The target was the nucleoid-associated protein U27_04817 from Candidatus Moduliflexota, or possibly one domain of it. The site combined a glycine-rich turn, an acidic loop and a helical face bearing exposed methionines.

Target sequence: MLKGLGGLGNLANMGNLMKQVQEVQAKLADIEEELAHQVVKGTAGGEMVTVEANGKQEILTVTIDPELLTPEELDMLQDMIVAATNQALEASRDLRVQRMSQLTGGLKIPGLI

Starting antibody Fv: VH: EVQLLESGGDLIQPGGSLRLSCAASGVTVSKYRMSWVRQAPGKGLEWVSIIWPDGKIRYADSVKGRFTISRDNSKNTLYLQMHSLRAEDTAVYYCARSHRLHSFDVWGKGTTVTVSS VL: DIVMTQSPSFLSASVGDRVTITCRASQGVIKFLAWYQQKPGKAPKLLIQAASRLQSGVPSRFSGSGSGTEFTLTISSLQPEDFATYYCQQFLQLPFTFGQGTKVEIK

Predicted complex (target, then binder):
Amino acid sequence: MLKGLGGLGNLANMGNLMKQVQEVQAKLADIEEELAHQVVKGTAGGEMVTVEANGKQEILTVTIDPELLTPEELDMLQDMIVAATNQALEASRDLRVQRMSQLTGGLKIPGLI
Amino acid sequence: EVQLLESGGDLIQPGGSLRLSCAASGVTVSKYRMSWVRQAPGKGLEWVSIIWPDGKIRYADSVKGRFTISRDNSKNTLYLQMHSLRAEDTAVYYCARSHRLHSFDVWGKGTTVTVSS
Amino acid sequence: DIVMTQSPSFLSASVGDRVTITCRASQGVIKFLAWYQQKPGKAPKLLIQAASRLQSGVPSRFSGSGSGTEFTLTISSLQPEDFATYYCQQFLQLPFTFGQGTKVEIK
């Protein structure tokens, strides 16, 4: 226990640390809310398939050119969906990294991501 | 029979403007993705612009802000309005139809644009 | 932009020869690749779409293979009418990009 070494000073330091933690948590919550409403895209087949995601890696929409909706094109459609989805998720992760970098002033903090 | 016929190519000085036309028969241009593709003398092919049936448009970076793709559905005709022409825009310009996989399966005969002093 | 590189740039072969043209992409394009034939003074003609799907009306001596970054156009028995320049083209993403071309000359 450090209380005996400067009890009032230690309590004041603990109170300041808790305020700093609460401020970081509030900023994180604000960033998470912003990310939920920001939209990124992935495309494939020259935009025959478009996938939109938010900054929290949630898929919002899939748009498919109707010319792909035939049995003959099923394999290509599946490949395009995979490619566009992975591109959208990469853009989502990049958006989060960018926003978190702004919070930390460019420092990469393990576990914060 | 599907045919695409380009016109409007000319010799023009740098900074000039031209409008290319692509008249279509046997195909309704508003039902397909339509593109302009160009080929400089002795060089390969370069995609320039595309318009979708719903009116979405995209351009190559080399022509953004200078070229405008459009169509007139009543005339079944695709256009490329070109401004601020440069020597590097010298090429044969093809209009082309994409079906399904953005493979250009129908091409016009091309129209030649020459930009020189 | 995805850069498409063809090899060889030129080739000379005899009628009846097996000819192989290679196309390499600077990043993976899965199977989103087309092959075109262009004769002097003419527009390109689509030969193959989706790396291996032969276009209707194209002779069966033409075939395509590959995926990812490496693709091959093969002419199993070269004919005099196959004298042309051949282009590959990726359509995974805009801008669509073409290889620089392979000119095939008949000896």
């Amino acid at each position: 226990m450090l209380k005996g070494l400067g009890g009032l000073g230690n309590l004041a330091n603990m109170g300041n640390l808790m305020k700093q933690v609460q401020e970081v948590q509030a900023k994180l919550a604000d960033i998470e809310e912003e990310l939920a409403h920001q939209v990124v895209k992935g495309t494939a087949g020259g935009e025959m398939v478009t996938v939109e995601a938010n900054g929290k890696q949630e898929i919002l929409t899939v748009t498919i050119d109707p010319e792909l909706l035939t049995p003959e094109e099923l394999d290509m459609l599946q490949d395009m969906i995979v490619a566009a989805t992975n591109q959208a998720l990469e853009a989502s992760r990049d958006l989060r990294v960018q926003r978190m970098s702004q919070l930390t002033g460019g420092l990469k903090i393990p576990g914060l991501i | 029979e599907v045919q695409l016929l380009e016109s409007g190519g000319d010799l023009i000085q740098p900074g000039g403007s031209l409008r290319l036309s692509c008249a279509a028969s046997g195909v309704t241009v508003s039902k397909y993705r339509m593109s302009w593709v160009r080929q400089a003398p002795g060089k390969g092919l370069e995609w320039v612009s595309i318009i979708w049936p719903d009116g979405k448009i995209r351009y190559a970076d080399s022509v953004k802000g200078r070229f405008t793709i459009s169509r007139d559905n009543s005339k079944n005709t695709l256009y490329l309005q070109m401004h601020s022409l440069r020597a590097e825009d010298t090429a044969v310009y093809y209009c082309a139809r994409s079906h399904r996989l953005h493979s250009f399966d129908v091409w016009g005969k091309g129209t030649t644009v020459t930009v020189s002093s | 932009d995805i850069v498409m590189t063809q090899s060889p740039s030129f080739l000379s072969a005899s009628v009846g020869d097996r000819v192989t043209i290679t196309c390499r992409a600077s990043q993976g394009v899965i199977k989103f690749l087309a092959w075109y034939q262009q004769k002097p003074g003419k527009a390109p003609k689509l030969l193959i779409q989706a790396a291996s799907r032969l276009q209707s009306g194209v002779p069966s001596r033409f075939s395509g293979s590959g995926s990812g970054t490496e693709f091959t156009l093969t002419i199993s028995s070269l004919q005099p009418e196959d004298f042309a320049t051949y282009y590959c083209q990726q359509f995974l993403q805009l801008p669509f990009t073409f290889g620089q071309g392979t000119k095939v000359e008949i000896k």

Every structure and every statement about binding here came from computation, not experiment. Residues are numbered sequentially along each chain; the antibody's are marked heavy-chain or light-chain, and all others belong to the target.

In the starting model, heavy-chain R33 formed salt bridges with D65 and E67, and heavy-chain K56 and R58 with E47. The CDR3 loops hydrogen-bonded to the backbone of G45 and G46, while light-chain CDR1 lay against the helix around M76, D79 and M80. Each candidate was compared with the parent sequence, the best design up to that point.

## Candidate 1: heavy-chain H99K / light-chain F32L

Heavy-chain H99, in CDR3, only grazed E67, while light-chain F32, in CDR1, rested on M76, D79 and M80. The candidate ranked better and became the parent sequence.

Heavy-chain K99 remained marginal to the interface. Light-chain L32 kept the methionines but no longer reached D79, and heavy-chain L101 shifted from M76 to M48. Leucine may have suited the methionine patch without crowding the aspartate, but the gain could not be assigned to either edit alone.

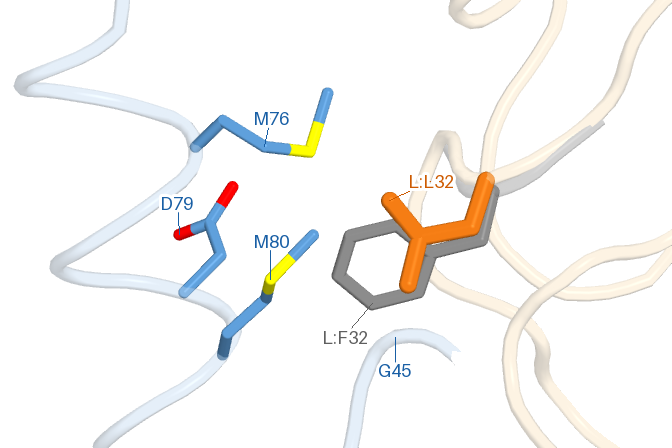
Light-chain F32L with target G45, M76, D79 and M80; close-ups show the old side chain in gray, the new in orange and target residues in blue. In every panel, a dashed line is a polar contact in that particular model; only those that persist from model to model count as bonds in the text.

## Candidate 2: light-chain L92Q

Light-chain L92, in CDR3, lay against A44 and made backbone-to-backbone hydrogen bonds with G45 and G46. With glutamine there, predicted affinity increased, and the edit was carried forward.

Light-chain Q92 preserved those contacts and added side-chain hydrogen bonds to the backbone of T43 and G45. Glycine-rich turns leave their peptide groups accessible, and the amide probably satisfied polar atoms that leucine could only cover.

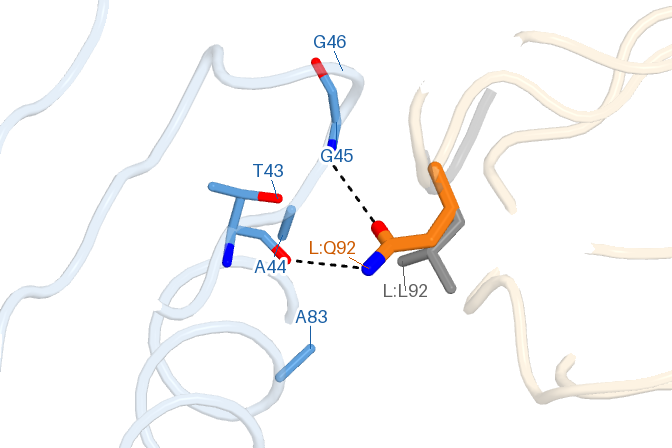
Light-chain L92Q with target T43, A44, G45, G46 and A83.

## Candidate 3: heavy-chain K56R

Heavy-chain K56, in CDR2, formed a salt bridge with E47. Arginine was predicted to be tolerated, with no advantage, so the parent sequence stood.

Heavy-chain R56 made the same bridge, suggesting that either basic side chain could serve.

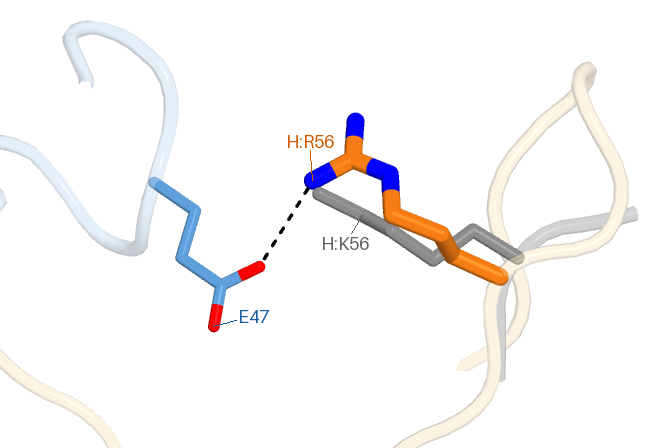
Heavy-chain K56R with target E47.

## Candidate 4: heavy-chain I57T

Heavy-chain I57, also in CDR2, had no persistent contact with the target. The candidate ranked level with the parent sequence and was not retained.

Threonine made no lasting contact either. Away from the binding surface, exchanging one beta-branched residue for another apparently mattered little.

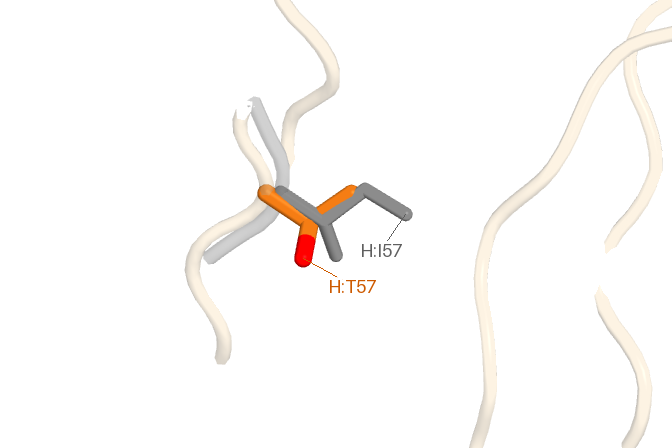
Heavy-chain I57T, with no target residue near enough to draw.

## Candidate 5: light-chain F91I

Light-chain F91, in CDR3, hydrogen-bonded to G46 through the backbone. Predicted affinity was essentially unchanged, and phenylalanine stayed.

Isoleucine preserved the bond, which likely explained why the aromatic ring was dispensable.

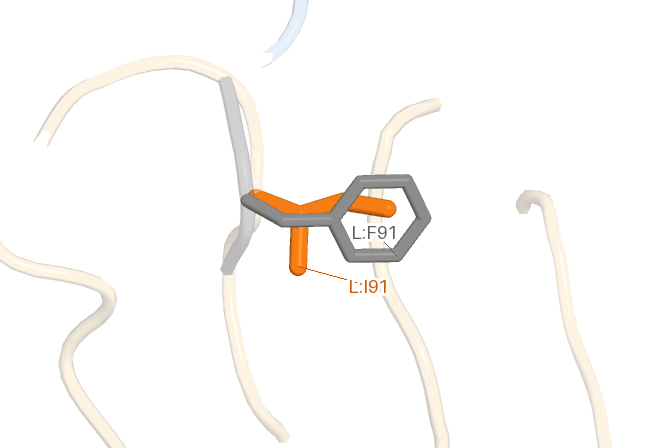
Light-chain F91I, with no target residue within drawing range.

## Candidate 6: heavy-chain R100L / light-chain F96Y

Heavy-chain R100, in CDR3, hydrogen-bonded to T70 and the E67 backbone, and both lay against E73 and formed a salt bridge with it. Light-chain F96, in CDR3, covered G46. The pair scored below the parent sequence.

Heavy-chain L100 merely leaned on E67. Light-chain Y96 still covered G46, although heavy-chain H102 stopped packing there. Losing arginine's polar network in an acidic loop was the likelier cause, but the tyrosine could have contributed.

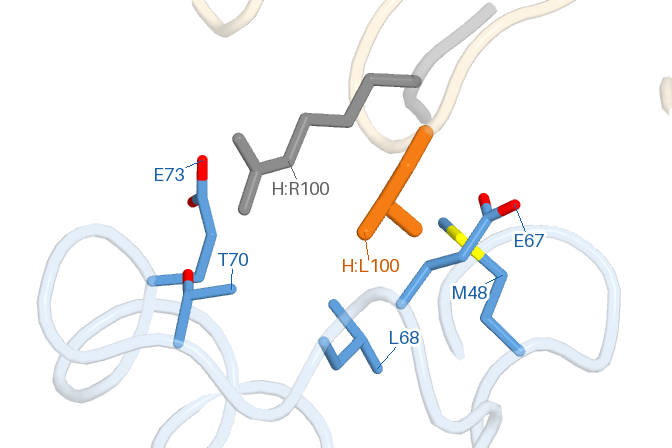
Heavy-chain R100L with target M48, E67, L68, T70 and E73.

## Candidate 7: heavy-chain R100A / light-chain L32P

Heavy-chain R100 engaged E67, T70 and E73, and light-chain L32 sat on M76 and M80. Together, the edits were predicted to be severely damaging.

Alanine scarcely reached E67. Proline kept the methionine contacts, but light-chain Q92 lost its side-chain bond to G45. The missing charge and a proline-constrained CDR1 may both have hurt; their effects could not be separated.

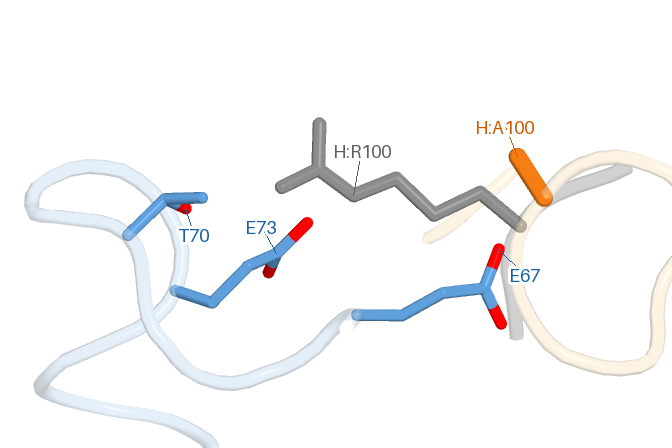
Heavy-chain R100A with target E67, T70 and E73.

## Candidate 8: light-chain I30F

Light-chain I30, in CDR1, rested against D79 and A83 on the helix. Phenylalanine ranked worse.

The ring touched the same residues. Elsewhere, heavy-chain R100 lost its bond to the E67 backbone but gained a salt bridge with E72, and heavy-chain L101 reached M76. These contacts gave no clear explanation, though the larger ring may have fitted the helix less well.

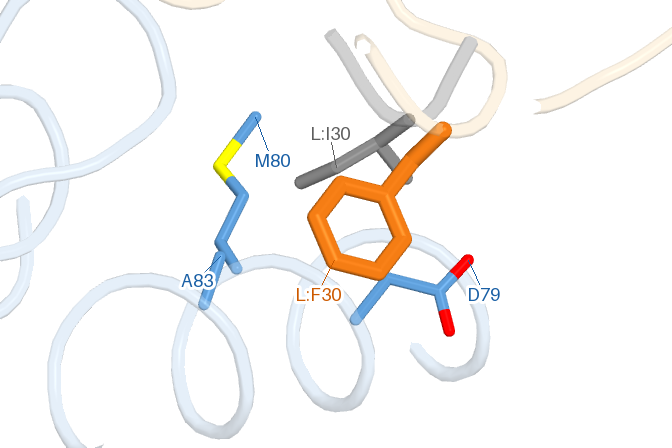
Light-chain I30F with target D79, M80 and A83.

## Candidate 9: light-chain L32R

This edit replaced the leucine lying on M76 and M80. Predicted affinity decreased.

Arginine still touched both methionines but formed no salt bridge with nearby D79, and light-chain I30 lost contact with that aspartate. Despite some new contacts elsewhere, an unpaired charge on a hydrophobic patch was probably costly.

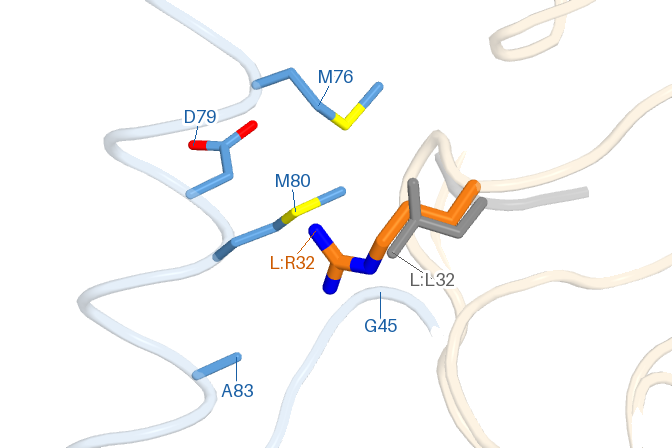
Light-chain L32R with target G45, M76, D79, M80 and A83.

## Candidate 10: light-chain I30K/F91M

Light-chain I30 contacted D79 and A83, while light-chain F91 made its backbone bond to G46. The candidate scored below the parent sequence.

Lysine touched D79 without forming a salt bridge and gave up A83. Methionine kept the G46 bond, though light-chain Q92 slipped off A44. Since light-chain position 91 had accepted isoleucine, the lysine was the stronger suspect, but it was not tested alone.

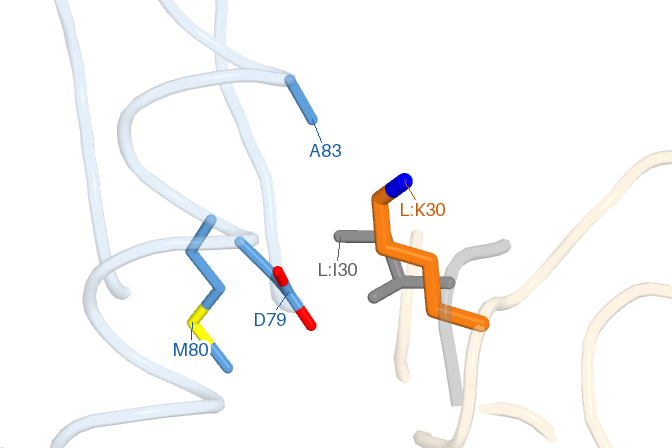
Light-chain I30K with target D79, M80 and A83.

## Candidate 11: light-chain L32K

Here lysine replaced the leucine covering M76 and M80. The edit was predicted to be damaging.

Like arginine, it kept the methionine contacts and found no acidic partner. Heavy-chain R100 and light-chain Q92 lost side-chain bonds to the backbone of E67 and G45, respectively, while light-chain R53 gained one to E72. The target's overall acidity evidently did not make this patch suitable for a positive charge.

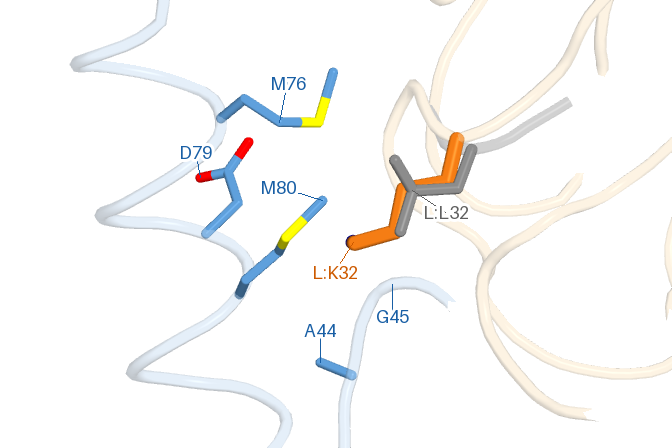
Light-chain L32K with target A44, G45, M76, D79 and M80.

## Candidate 12: heavy-chain R100T / light-chain I30A

Heavy-chain R100 held E67, T70 and E73, and light-chain I30 met D79 and A83. Predicted affinity decreased sharply.

Threonine retained only packing against E73, and alanine made no persistent contact. Shortening both side chains probably loosened the hold on the acidic loop and the helix at once, in unknown proportions.

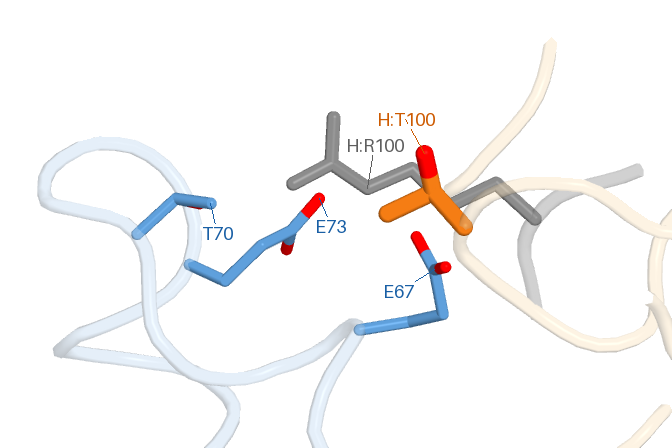
Heavy-chain R100T with target E67, T70 and E73.

## Candidate 13: heavy-chain K99L

Heavy-chain K99 made only glancing contact with E67. Leucine was predicted to be advantageous, and this candidate became the parent sequence.

Heavy-chain L99 itself had no stable contact with the target. Its neighbours changed, however: heavy-chain R100 now packed against E67 and heavy-chain L101 against E73 and M76, while heavy-chain H102 packed less on G46. The benefit was probably indirect, through how CDR3 was seated.

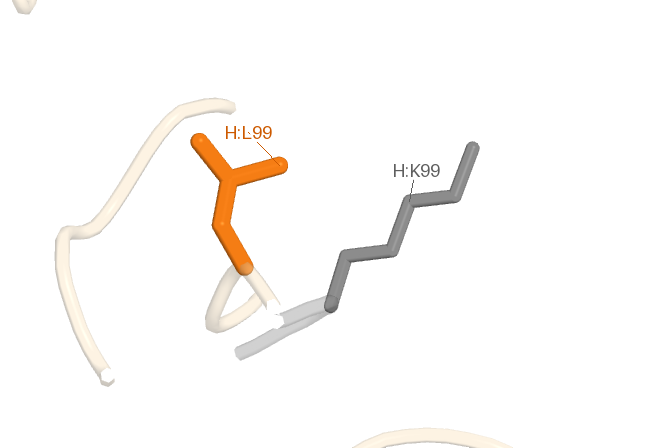
Heavy-chain K99L, with no target residue close enough to appear.

## Candidate 14: heavy-chain H102Y / light-chain F91L

Heavy-chain H102, in CDR3, hydrogen-bonded to the backbone of G45 and G46 and lay against M48. Light-chain F91 bonded to the G46 backbone. The combination ranked worse.

Tyrosine kept histidine's contacts and added packing on both glycines, but light-chain L91 lacked the backbone bond. Heavy-chain L101 also left E73, and light-chain L94 left E47. Because isoleucine and methionine had preserved that bond, the bulkier tyrosine may have displaced the turn, although neither edit was isolated.

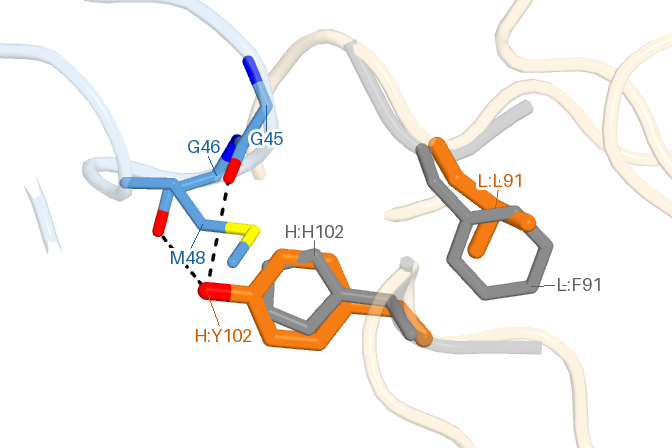
Heavy-chain H102Y and light-chain F91L with target G45, G46 and M48.

## Candidate 15: light-chain A50Y

Light-chain A50, in CDR2, only brushed M76. With tyrosine, the design scored below the parent sequence.

The new ring packed against M76 and hydrogen-bonded to D79. However, packing was lost between heavy-chain R100 and E67, heavy-chain L101 and E73, and light-chain I30 and M80, with some gained around G46 and M48. The added bulk may have shifted the target enough to outweigh the attractive local contacts.

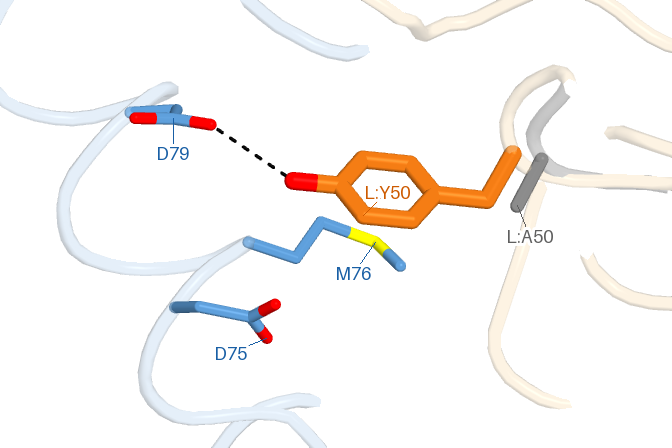
Light-chain A50Y with target D75, M76 and D79.

## Candidate 16: light-chain R53F

Light-chain R53, in CDR2, formed a salt bridge with E73. The candidate ranked far worse than the parent sequence.

Phenylalanine found no lasting contact, and heavy-chain R100 and L101 lost packing on E67 and E73, respectively. As a lone edit, this was the clearest evidence that a positive charge facing E73 helped anchor the modelled complex.

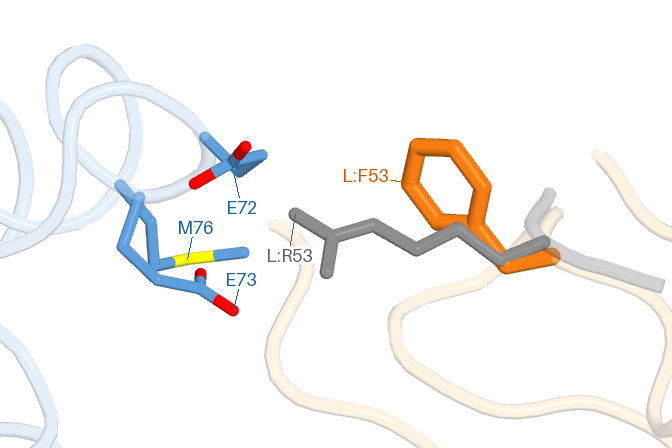
Light-chain R53F with target E72, E73 and M76.

## Candidate 17: heavy-chain L101I / light-chain L32F

Heavy-chain L101, in CDR3, lay against E73 and M76, and light-chain L32 against M76 and M80. Predicted affinity decreased, and the parent sequence was kept.

Isoleucine held only M76. The restored phenylalanine touched G45 and D79 as well as both methionines, but light-chain I30 lost M80 and heavy-chain R33 lost its salt bridge with D65. This was consistent with leucine fitting better at light-chain position 32, though the altered branching at heavy-chain position 101 could equally have been responsible.

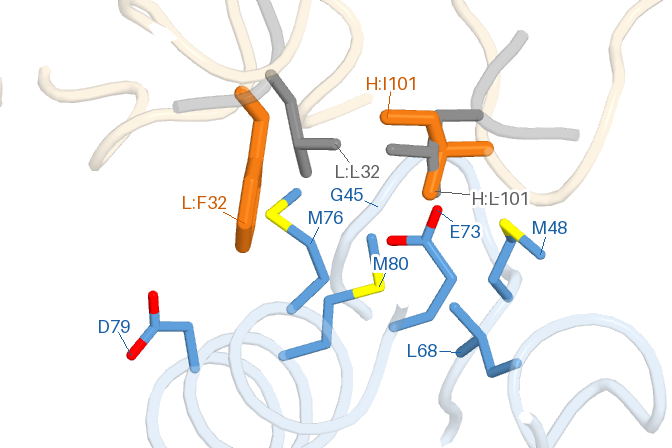
Light-chain L32F and heavy-chain L101I with target G45, M48, L68, E73, M76, D79 and M80.

## What the predictions favored

The best design was candidate 13, carrying heavy-chain H99L and light-chain F32L/L92Q relative to the start. It ranked far better than the starting antibody, and its interface was predicted with confidence.

Final sequence: VH: EVQLLESGGDLIQPGGSLRLSCAASGVTVSKYRMSWVRQAPGKGLEWVSIIWPDGKIRYADSVKGRFTISRDNSKNTLYLQMHSLRAEDTAVYYCARSLRLHSFDVWGKGTTVTVSS VL: DIVMTQSPSFLSASVGDRVTITCRASQGVIKLLAWYQQKPGKAPKLLIQAASRLQSGVPSRFSGSGSGTEFTLTISSLQPEDFATYYCQQFQQLPFTFGQGTKVEIK

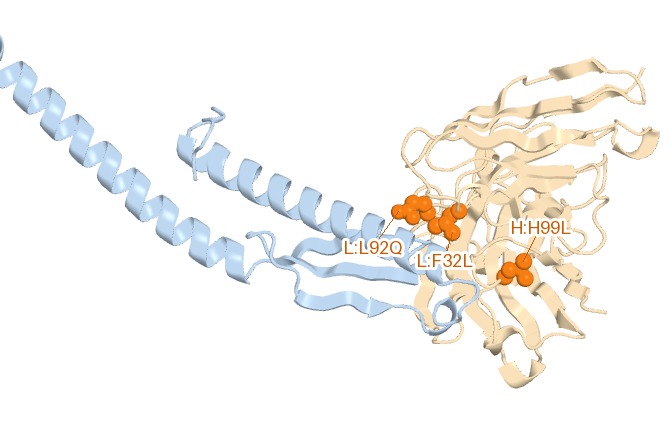
The final complex, with the target in pale blue, the binder in pale orange and side chains that differ from the start as orange spheres.

The predictions favored positive charge where it could pair directly with a target carboxylate. Light-chain R53, facing E73, had the firmest support. Every candidate lacking heavy-chain R100 also ranked worse, though each carried a second edit. Lysine or arginine served at heavy-chain position 56 against E47. Heavy-chain R33 and R58 completed the charged contacts but were never varied.

At the glycine turn, the models favored backbone hydrogen bonding, supplied by light-chain Q92, heavy-chain H102 and the main chain of light-chain position 91. On the helix, they favored medium-sized aliphatic side chains: light-chain I30 and L32 and heavy-chain L101, covering M76, M80 and A83. Behind these contacts, leucine was preferred to lysine at heavy-chain position 99.

The changes to avoid were removing the arginines facing E73, placing a positive charge on the methionine patch, and introducing aromatic bulk at light-chain positions 30 or 50, even where it brought a new hydrogen bond.